Designing a nanobody against bacterial single-stranded DNA-binding protein

Target, bacterial single-stranded DNA-binding protein: MLNKAMLIGRLGAAPEIRYTQSGIPVATFQIATNERWTNKDGGKEERTEWHRIVVWNQLAEICEKHLNKGKLVYIEGPIRTREYQDKEGNTKRITEVVARNMQMLDRAGDGRKEEVPPPAEDDIPF

Starting nanobody, numbered sequentially rather than by an antibody scheme: QVQLQESGGGLVQAGGSLRLSCAAAGRTSSLKSMGWFRQAPGKEREFVGTMFLSLDYTYYADSVKGRFIISRDNAKNTVYLQMNSLKPEDTAVYYCAALRGLSTEPEYYKYWGQGTQVTVSS

In silico complex, binder last:
């Protein structure tokens, strides 16, 4: 059986790092992917999709240390969907990619100007 | 596009030391991880340690931390595994592996050597 997503996109903000009760690091961030196409009427359309990335253990600390807003990355790993309770007690579902392979695709100092901020998120437990 | 060749395996007494070498050839400039995995008979291949090459950073499995040291010689495209204080449970086939990304998971490593046997006797 296979569960693997492969994404190339840019970070909307620097990774947030947190630690479990047992001290295991976890980093989270979002990356944007863009699609552009010509519609039936010849007009240009664009869609931006945001993907929530979760990284565990030492790779999490590497991501927090070396990634920042606008960085272009390749992310590879399983898709996970889980439920959590928000602050109002409502059950919510979230889909994440757990990064197991990460590549930094920019040259050092070659960050792009970002133009679309990521969607705001409530605090989401991990 | 990348060929890896391990050397340095052999038989050693418990408490002894052994140094493995992994020479990389081919299109090596894109590699970001070079590391070591091992497989004992009847067990799954397990992570030993890796060097994240562009970051000059090493990371080790808990079972070998403090005993094994990864180093490199950039002029020879070679990564080393210095294994100290060896125990019989370190007996395994040791594999060098490499990847264009950063990972500790064996299924994400693309390039693999043939393996070299390390046997630690009591």
């Amino acid at each position: 059986m296979l569960n693997k997503a492969m994404l190339i996109g840019r970070l909307g903000a620097a990774p947030e790092i947190r630690y479990t009760q047992s001290g295991i690091p976890v980093a989270t961030f979002q990356i944007a992917t863009n699609e552009r196409w010509t519609n039936k009427d010849g007009g240009k359309e664009e869609r931006t999709e945001w993907h929530r990335i979760v990284v565990w253990n030492q790779l999490a600390e590497i991501c927090e240390k070396h990634l920042n807003k606008g960085k272009l990355v390749y992310i590879e790993g399983p898709i996970r969907t889980r439920e959590y309770q928000d602050k109002e007690g409502n059950t919510k579902r979230i889909t994440e990619v757990v990064a197991r392979n990460m590549q930094m695709l920019d040259r050092a100092g070659d960050g792009r100007k970002e133009e679309v901020p990521p969607p705001a998120e409530d605090d989401i437990p991990f | 596009q990348v060929q890896l060749q391990e050397s340095g395996g052999g038989l050693v007494q418990a408490g002894g030391s052994l140094r493995l070498s992994c020479a990389a050839a081919g299109r090596t400039s894109s590699l970001k991880s070079m590391g070591w995995f091992r497989q004992a008979p009847g067990k799954e291949r397990e992570f030993v340690g890796t060097m994240f090459l562009s970051l000059d950073y090493t990371y080790y499995a808990d079972s070998v931390k403090g005993r094994f040291i990864i180093s490199r010689d950039n002029a020879k495209n070679t990564v080393y595994l210095q294994m100290n204080s060896l125990k019989p449970e370190d007996t395994a086939v040791y594999y060098c592996a490499a990847l264009r990304g950063l990972s500790t998971e064996p299924e994400y490593y693309k390039y693999w050597g043939q393996g070299t046997q390390v046997t630690v006797s009591s």

Every structure and effect described here rests on a computed prediction of the interface, not on measurement.

1. The S54→D mutant of the binder gains predicted affinity over the starting design. Position 54 lies in CDR2, and neither serine nor aspartate makes a lasting contact with the target, so the contacts do not explain the gain. This mutant becomes the working design, the best so far and the basis for the next comparison.

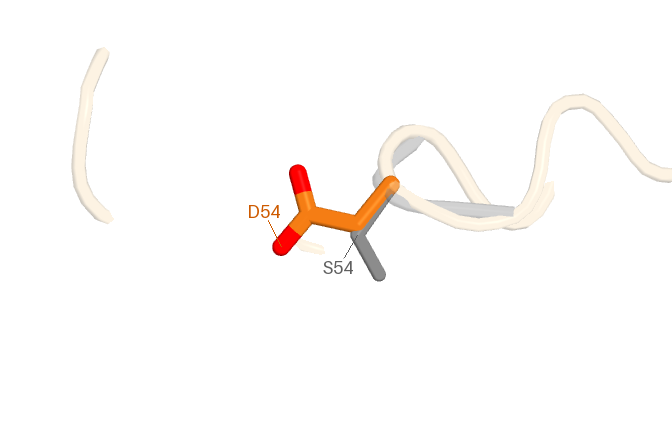
S54→D, with the old side chain gray and the new one orange; target residues, blue in close-ups, are too distant to appear here. The close-ups each come from a single predicted structure, whose polar contacts are dashed; the text goes by what most predictions agree on, which may be fewer bonds.

2. Grafting R100→H onto the working design leaves its predicted grip on the target about the same. In this CDR3 position, arginine and histidine alike only graze target Q103, so there is probably little to lose or gain. The binder keeps R100.

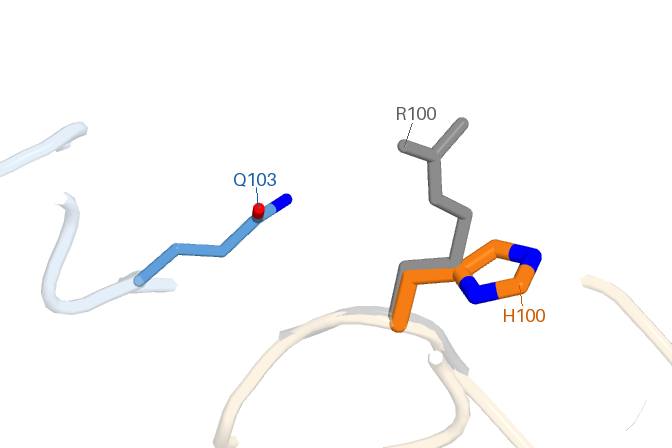
Binder R100→H beside target Q103.

3. For S103→R, the prediction is much weaker binding. Binder S103, in CDR3, hydrogen-bonds to the backbone of target R100 and rests against target N101. With arginine, the nanobody cannot be placed reliably on the target. A small hydroxyl side chain can approach a backbone closely, and a long, charged one probably lacks the room. S103 stays.

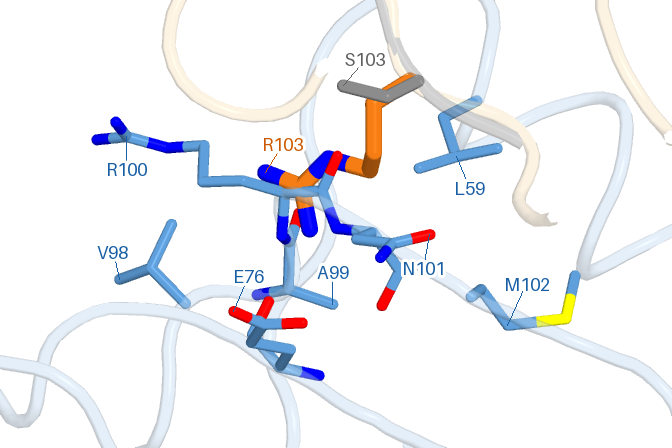
S103→R laid onto the earlier design's pose, with target residues including E76, R100, N101 and M102.

4. In this binder, L99→D and L102→Y together boost predicted binding. Both lie in CDR3. Where L99 only brushes target N101, D99 hydrogen-bonds to it. Y102 preserves the backbone-to-backbone hydrogen bond with target M102, and trades leucine's contact with target L59 for packing against target M102 and M104, whose flexible side chains suit an aromatic ring. Binder Y108 also gains contact with target G77 and a backbone hydrogen bond to target N101. This mutant cannot apportion the credit, and both replacements are carried forward.

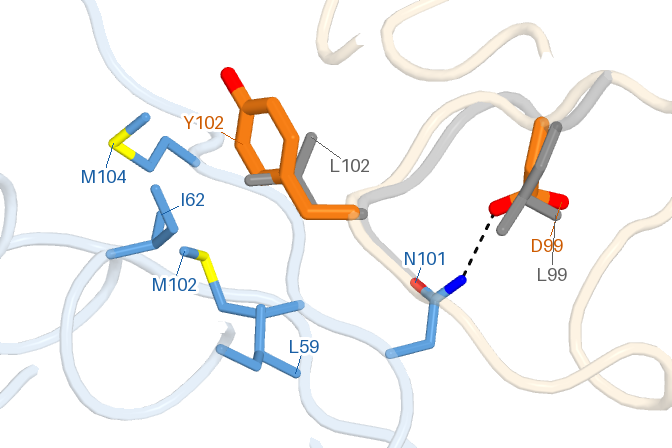
L99→D and L102→Y with target L59, I62, N101, M102 and M104.

5. With R100→T, modelled binding holds steady against the working design. Threonine, like arginine, makes only glancing contact with target Q103. Three quite different side chains now fare alike here, which suggests that this position contributes little. The binder again keeps R100.

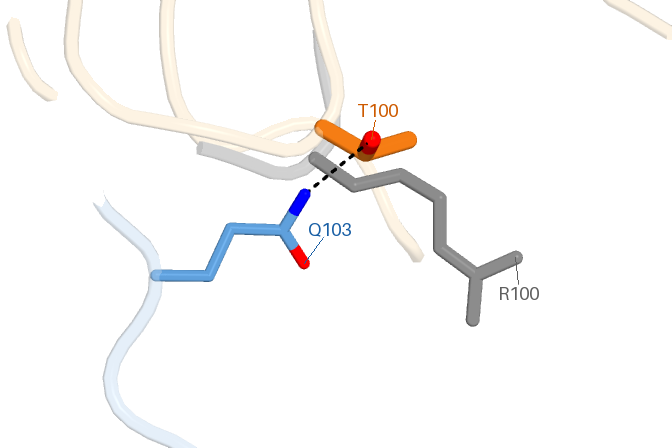
Binder R100→T beside target Q103.

6. L55→M, placed in the working design, shifts predicted binding sharply for the worse. Binder L55, in CDR2, lies against I62 and H66 on a target helix, and methionine touches the same pair, so the contacts leave the loss unexplained. Perhaps branched leucine fits this surface better than a longer, more flexible chain. L55 is retained.

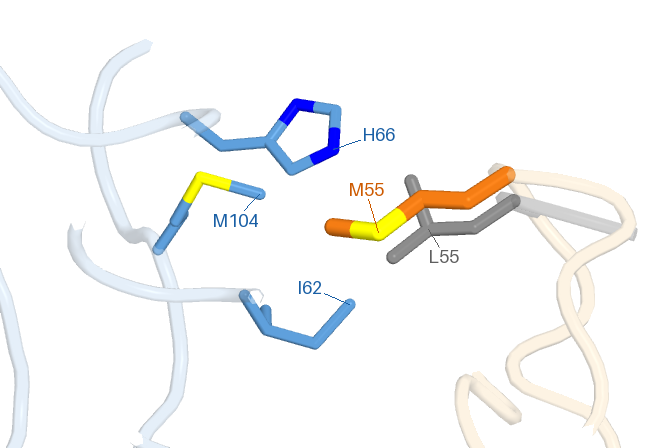
L55→M with target I62, H66 and M104.

7. The Y108→E mutant is predicted to gain affinity. In CDR3, the tyrosine spreads across target K4, E76, G77, R100 and N101, with a backbone hydrogen bond to N101. Glutamate packs against just R100 and N101 of that set and hydrogen-bonds to N101. It also brings a negative charge near target E76, normally a cost. Its hydrogen bond and the positive charge of target R100 may outweigh that repulsion. E108 joins the working design.

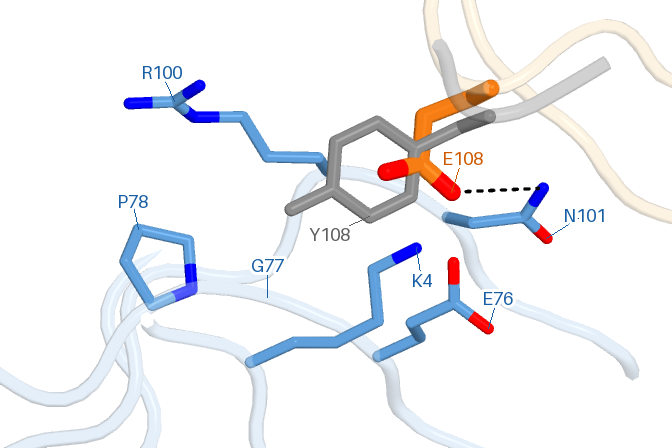
Y108→E with target K4, E76, G77, P78, R100 and N101.

8. Making the reversion Y102→L in the working design greatly loosens its computed grip. Leucine keeps the backbone hydrogen bond with target M102, but leans on target L59 instead of the two methionines, and binder E108 loses its hydrogen bond to target N101. In this background tyrosine matters, possibly through both its own packing and its support of the rest of CDR3. Y102 stays.

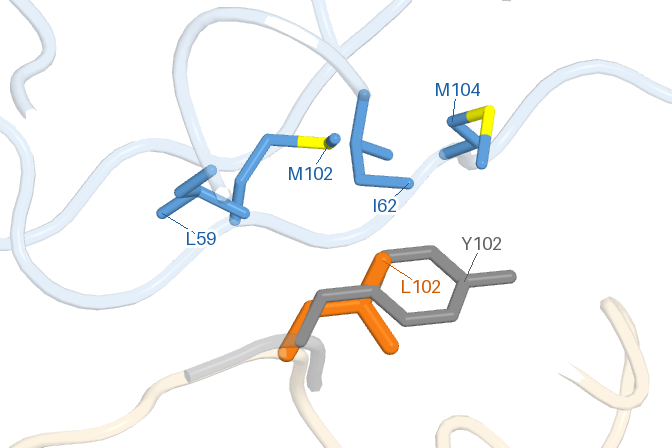
Y102→L with target L59, I62, M102 and M104.

9. For F52→V combined with Y59→F, the prediction is a large loss of binding. In CDR2, F52 contacts target I62 and Y59 contacts target Q58; the double mutant has no dependable modelled position on the target. Valine may be too short to reach I62, or the missing tyrosine hydroxyl may matter, but the two effects cannot be separated. Neither replacement is kept.

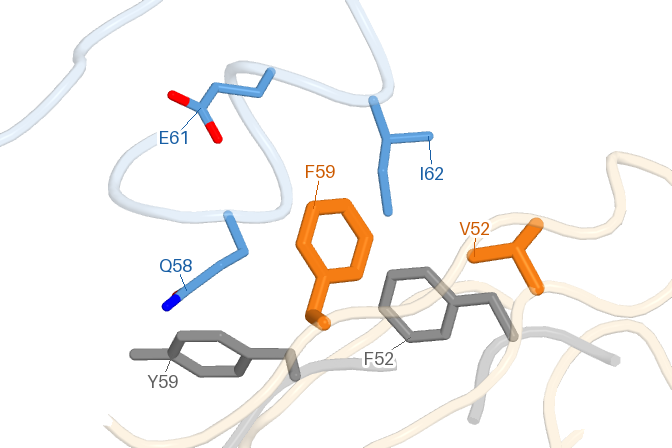
F52→V and Y59→F with target Q58, E61 and I62.

10. In this binder, Y57→D strongly reduces predicted binding. The CDR2 tyrosine sits against target I62, whereas aspartate forms a salt bridge with target K65. The hydrogen bond from binder E108 to target N101 also disappears. Here the new charge pair apparently fails to repay those losses, and Y57 remains.

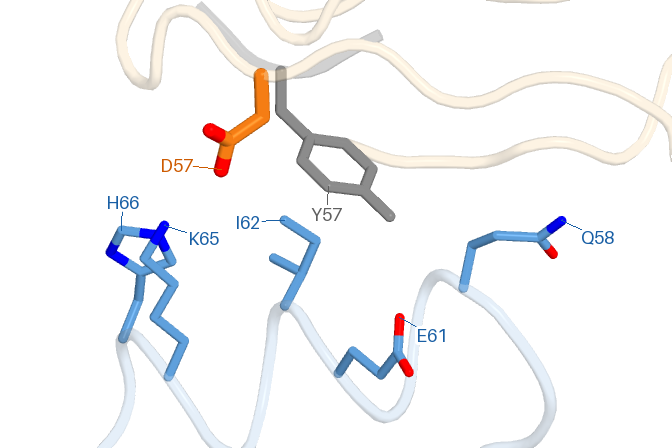
Y57→D with target Q58, E61, I62, K65 and H66.

11. With Y59→A, predicted binding improves over the working design. Alanine still touches target Q58, as tyrosine does, and two hydrogen bonds appear nearby: one from binder Y57 to target E61, and a backbone bond linking binder framework residue Y60 to target Q58. Removing the bulky ring may let its neighbours settle more closely against the helix. A59 is carried forward.

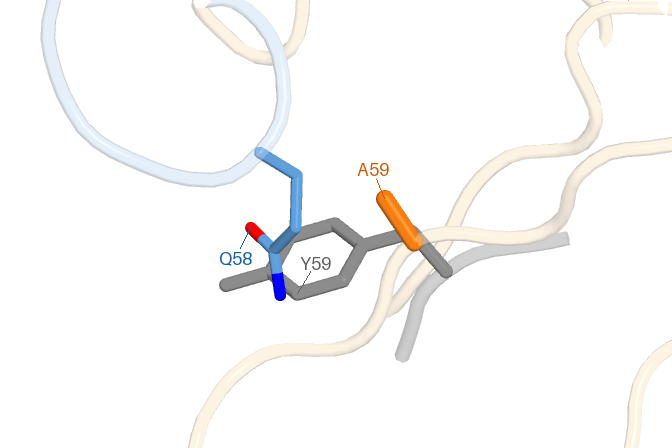
Y59→A beside target Q58.

12. E105→I, placed in the working design, leaves predicted binding about where it is. Either side chain at this CDR3 position lies against target R100, although the mutant loses the salt bridge between binder E107 and that arginine. Neither that bridge nor a negative charge at position 105 seems essential. The working design keeps E105.

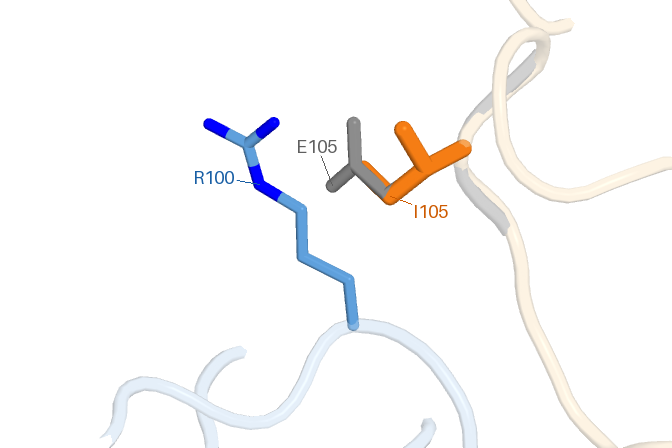
E105→I beside target R100.

13. The Y102→L mutant, now made with A59 present, roughly keeps its predicted affinity. Leucine gives up tyrosine's contact with target M104 but retains both the packing and the backbone hydrogen bond with target M102. Unlike in mutant 8, binder E108 keeps its hydrogen bond to target N101. The extra bonds around CDR2 may steady the interface enough to tolerate the smaller residue. With no gain from the replacement, Y102 stays.

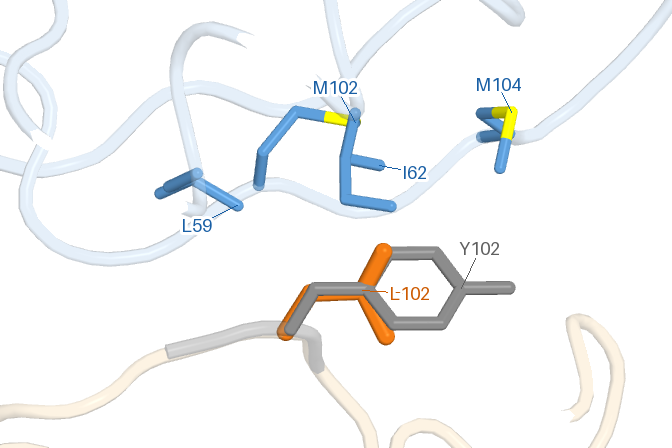
Y102→L with target L59, I62, M102 and M104.

14. Grafting L55→Y onto the working design loosens its predicted grip. Both residues contact target I62, H66 and M104, but in the mutant, binder Y102 no longer reaches target M104 and binder E108 loses its hydrogen bond to target N101. The larger ring may disturb the seating of CDR3. Together with mutant 6, this suggests that leucine's shape matters as well as its hydrophobicity. L55 is kept.

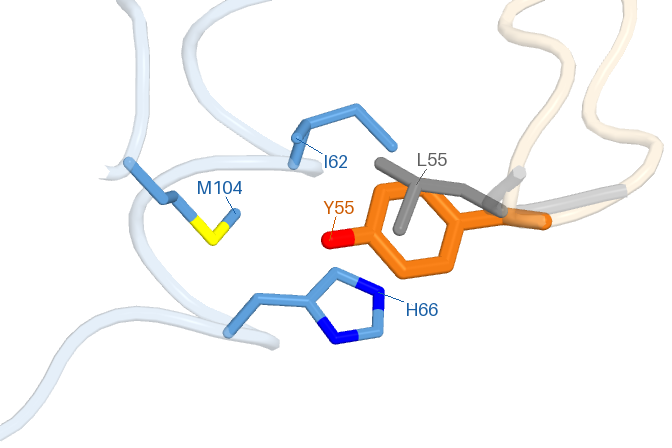
L55→Y with target I62, H66 and M104.

15. For Y57→D together with E105→I, the prediction is essentially unchanged binding. D57 exchanges tyrosine's contacts with target Q58, E61 and I62 for a salt bridge to target K65 and a hydrogen bond to target H66, while I105 still rests on target R100. Binder L55 loses target I62, but binder F47 meets target Q58, and binder Y102 adds contact with target Q103 and a backbone hydrogen bond to target N101. These gains may offset the losses. Both A59 and I105 distinguish this mutant from mutant 10, so neither alone can be credited with the tolerance of D57. The pair is not adopted.

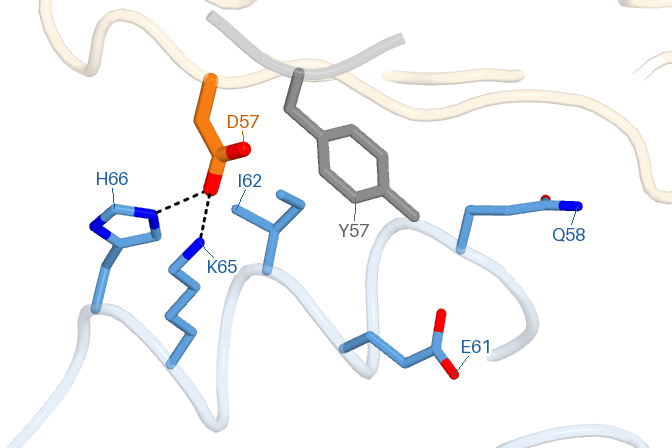
Y57→D with target Q58, E61, I62, K65 and H66.

16. In this binder, S103→W severely reduces predicted binding. Serine tucks against target N101 and hydrogen-bonds to the backbone of target R100, whereas tryptophan yields no trustworthy model of the complex. Arginine has the same effect despite its different chemistry, so bulk or loss of the hydroxyl is the likely shared cause. S103 stays.

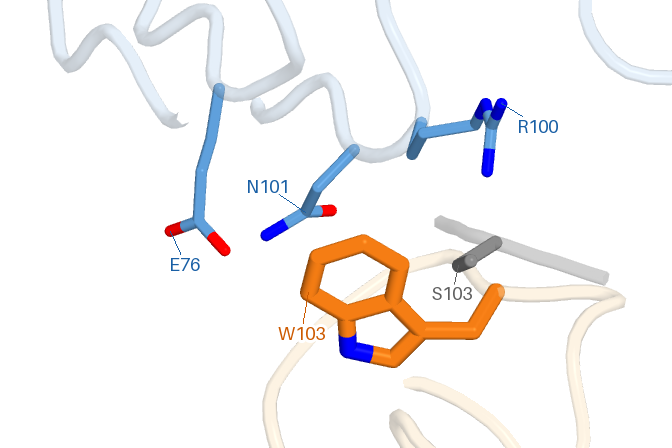
S103→W with target E76, R100 and N101.

The best design overall is mutant 11, which carries S54→D, Y59→A, L99→D, L102→Y and Y108→E. It is predicted to bind far better than the starting nanobody, and its interface is modelled with confidence.

Final sequence: QVQLQESGGGLVQAGGSLRLSCAAAGRTSSLKSMGWFRQAPGKEREFVGTMFLDLDYTAYADSVKGRFIISRDNAKNTVYLQMNSLKPEDTAVYYCAADRGYSTEPEEYKYWGQGTQVTVSS

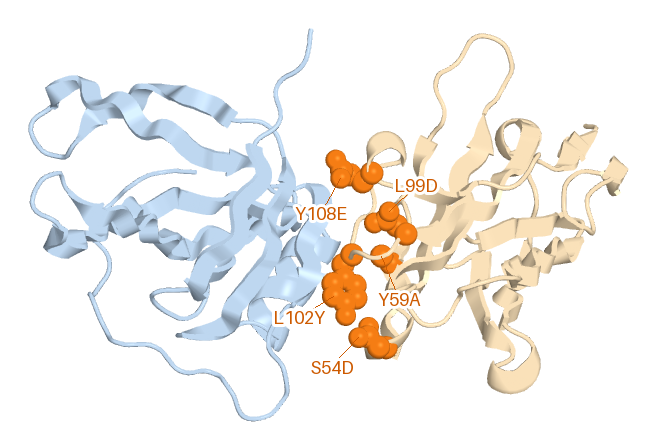
The whole final complex, with the target pale blue, the binder pale orange and the side chains that differ from the start as orange spheres.

The predictions favor a binder that holds two parts of this target. Along the target strand from R100 to M104, CDR3 supplies hydrogen bonds and close packing. Binder position 102 pairs its backbone with target M102, and tyrosine is the safer side chain there, since leucine matches it in only one of two backgrounds. Position 103 is best left as a small serine that can reach the target backbone. The polar binder residues D99 and E108 both hydrogen-bond to target N101, and loss of the E108 bond accompanies several predicted declines.

On the target helix from Q58 to H66, the predictions favor hydrophobic cover of I62 by binder F52, L55 and Y57, with Y57 also bonding to target E61 and a small alanine at binder position 59. Aspartate is favored at binder position 54 without an evident contact, while positions 100 and 105 tolerate the replacements tried.

The changes to avoid, by these predictions, are bulky residues at binder position 103, methionine or tyrosine at 55, and F52→V paired with Y59→F. Aspartate at 57 is costly in one background and neutral in another, so a replacement needs to be judged again whenever the rest of the interface changes.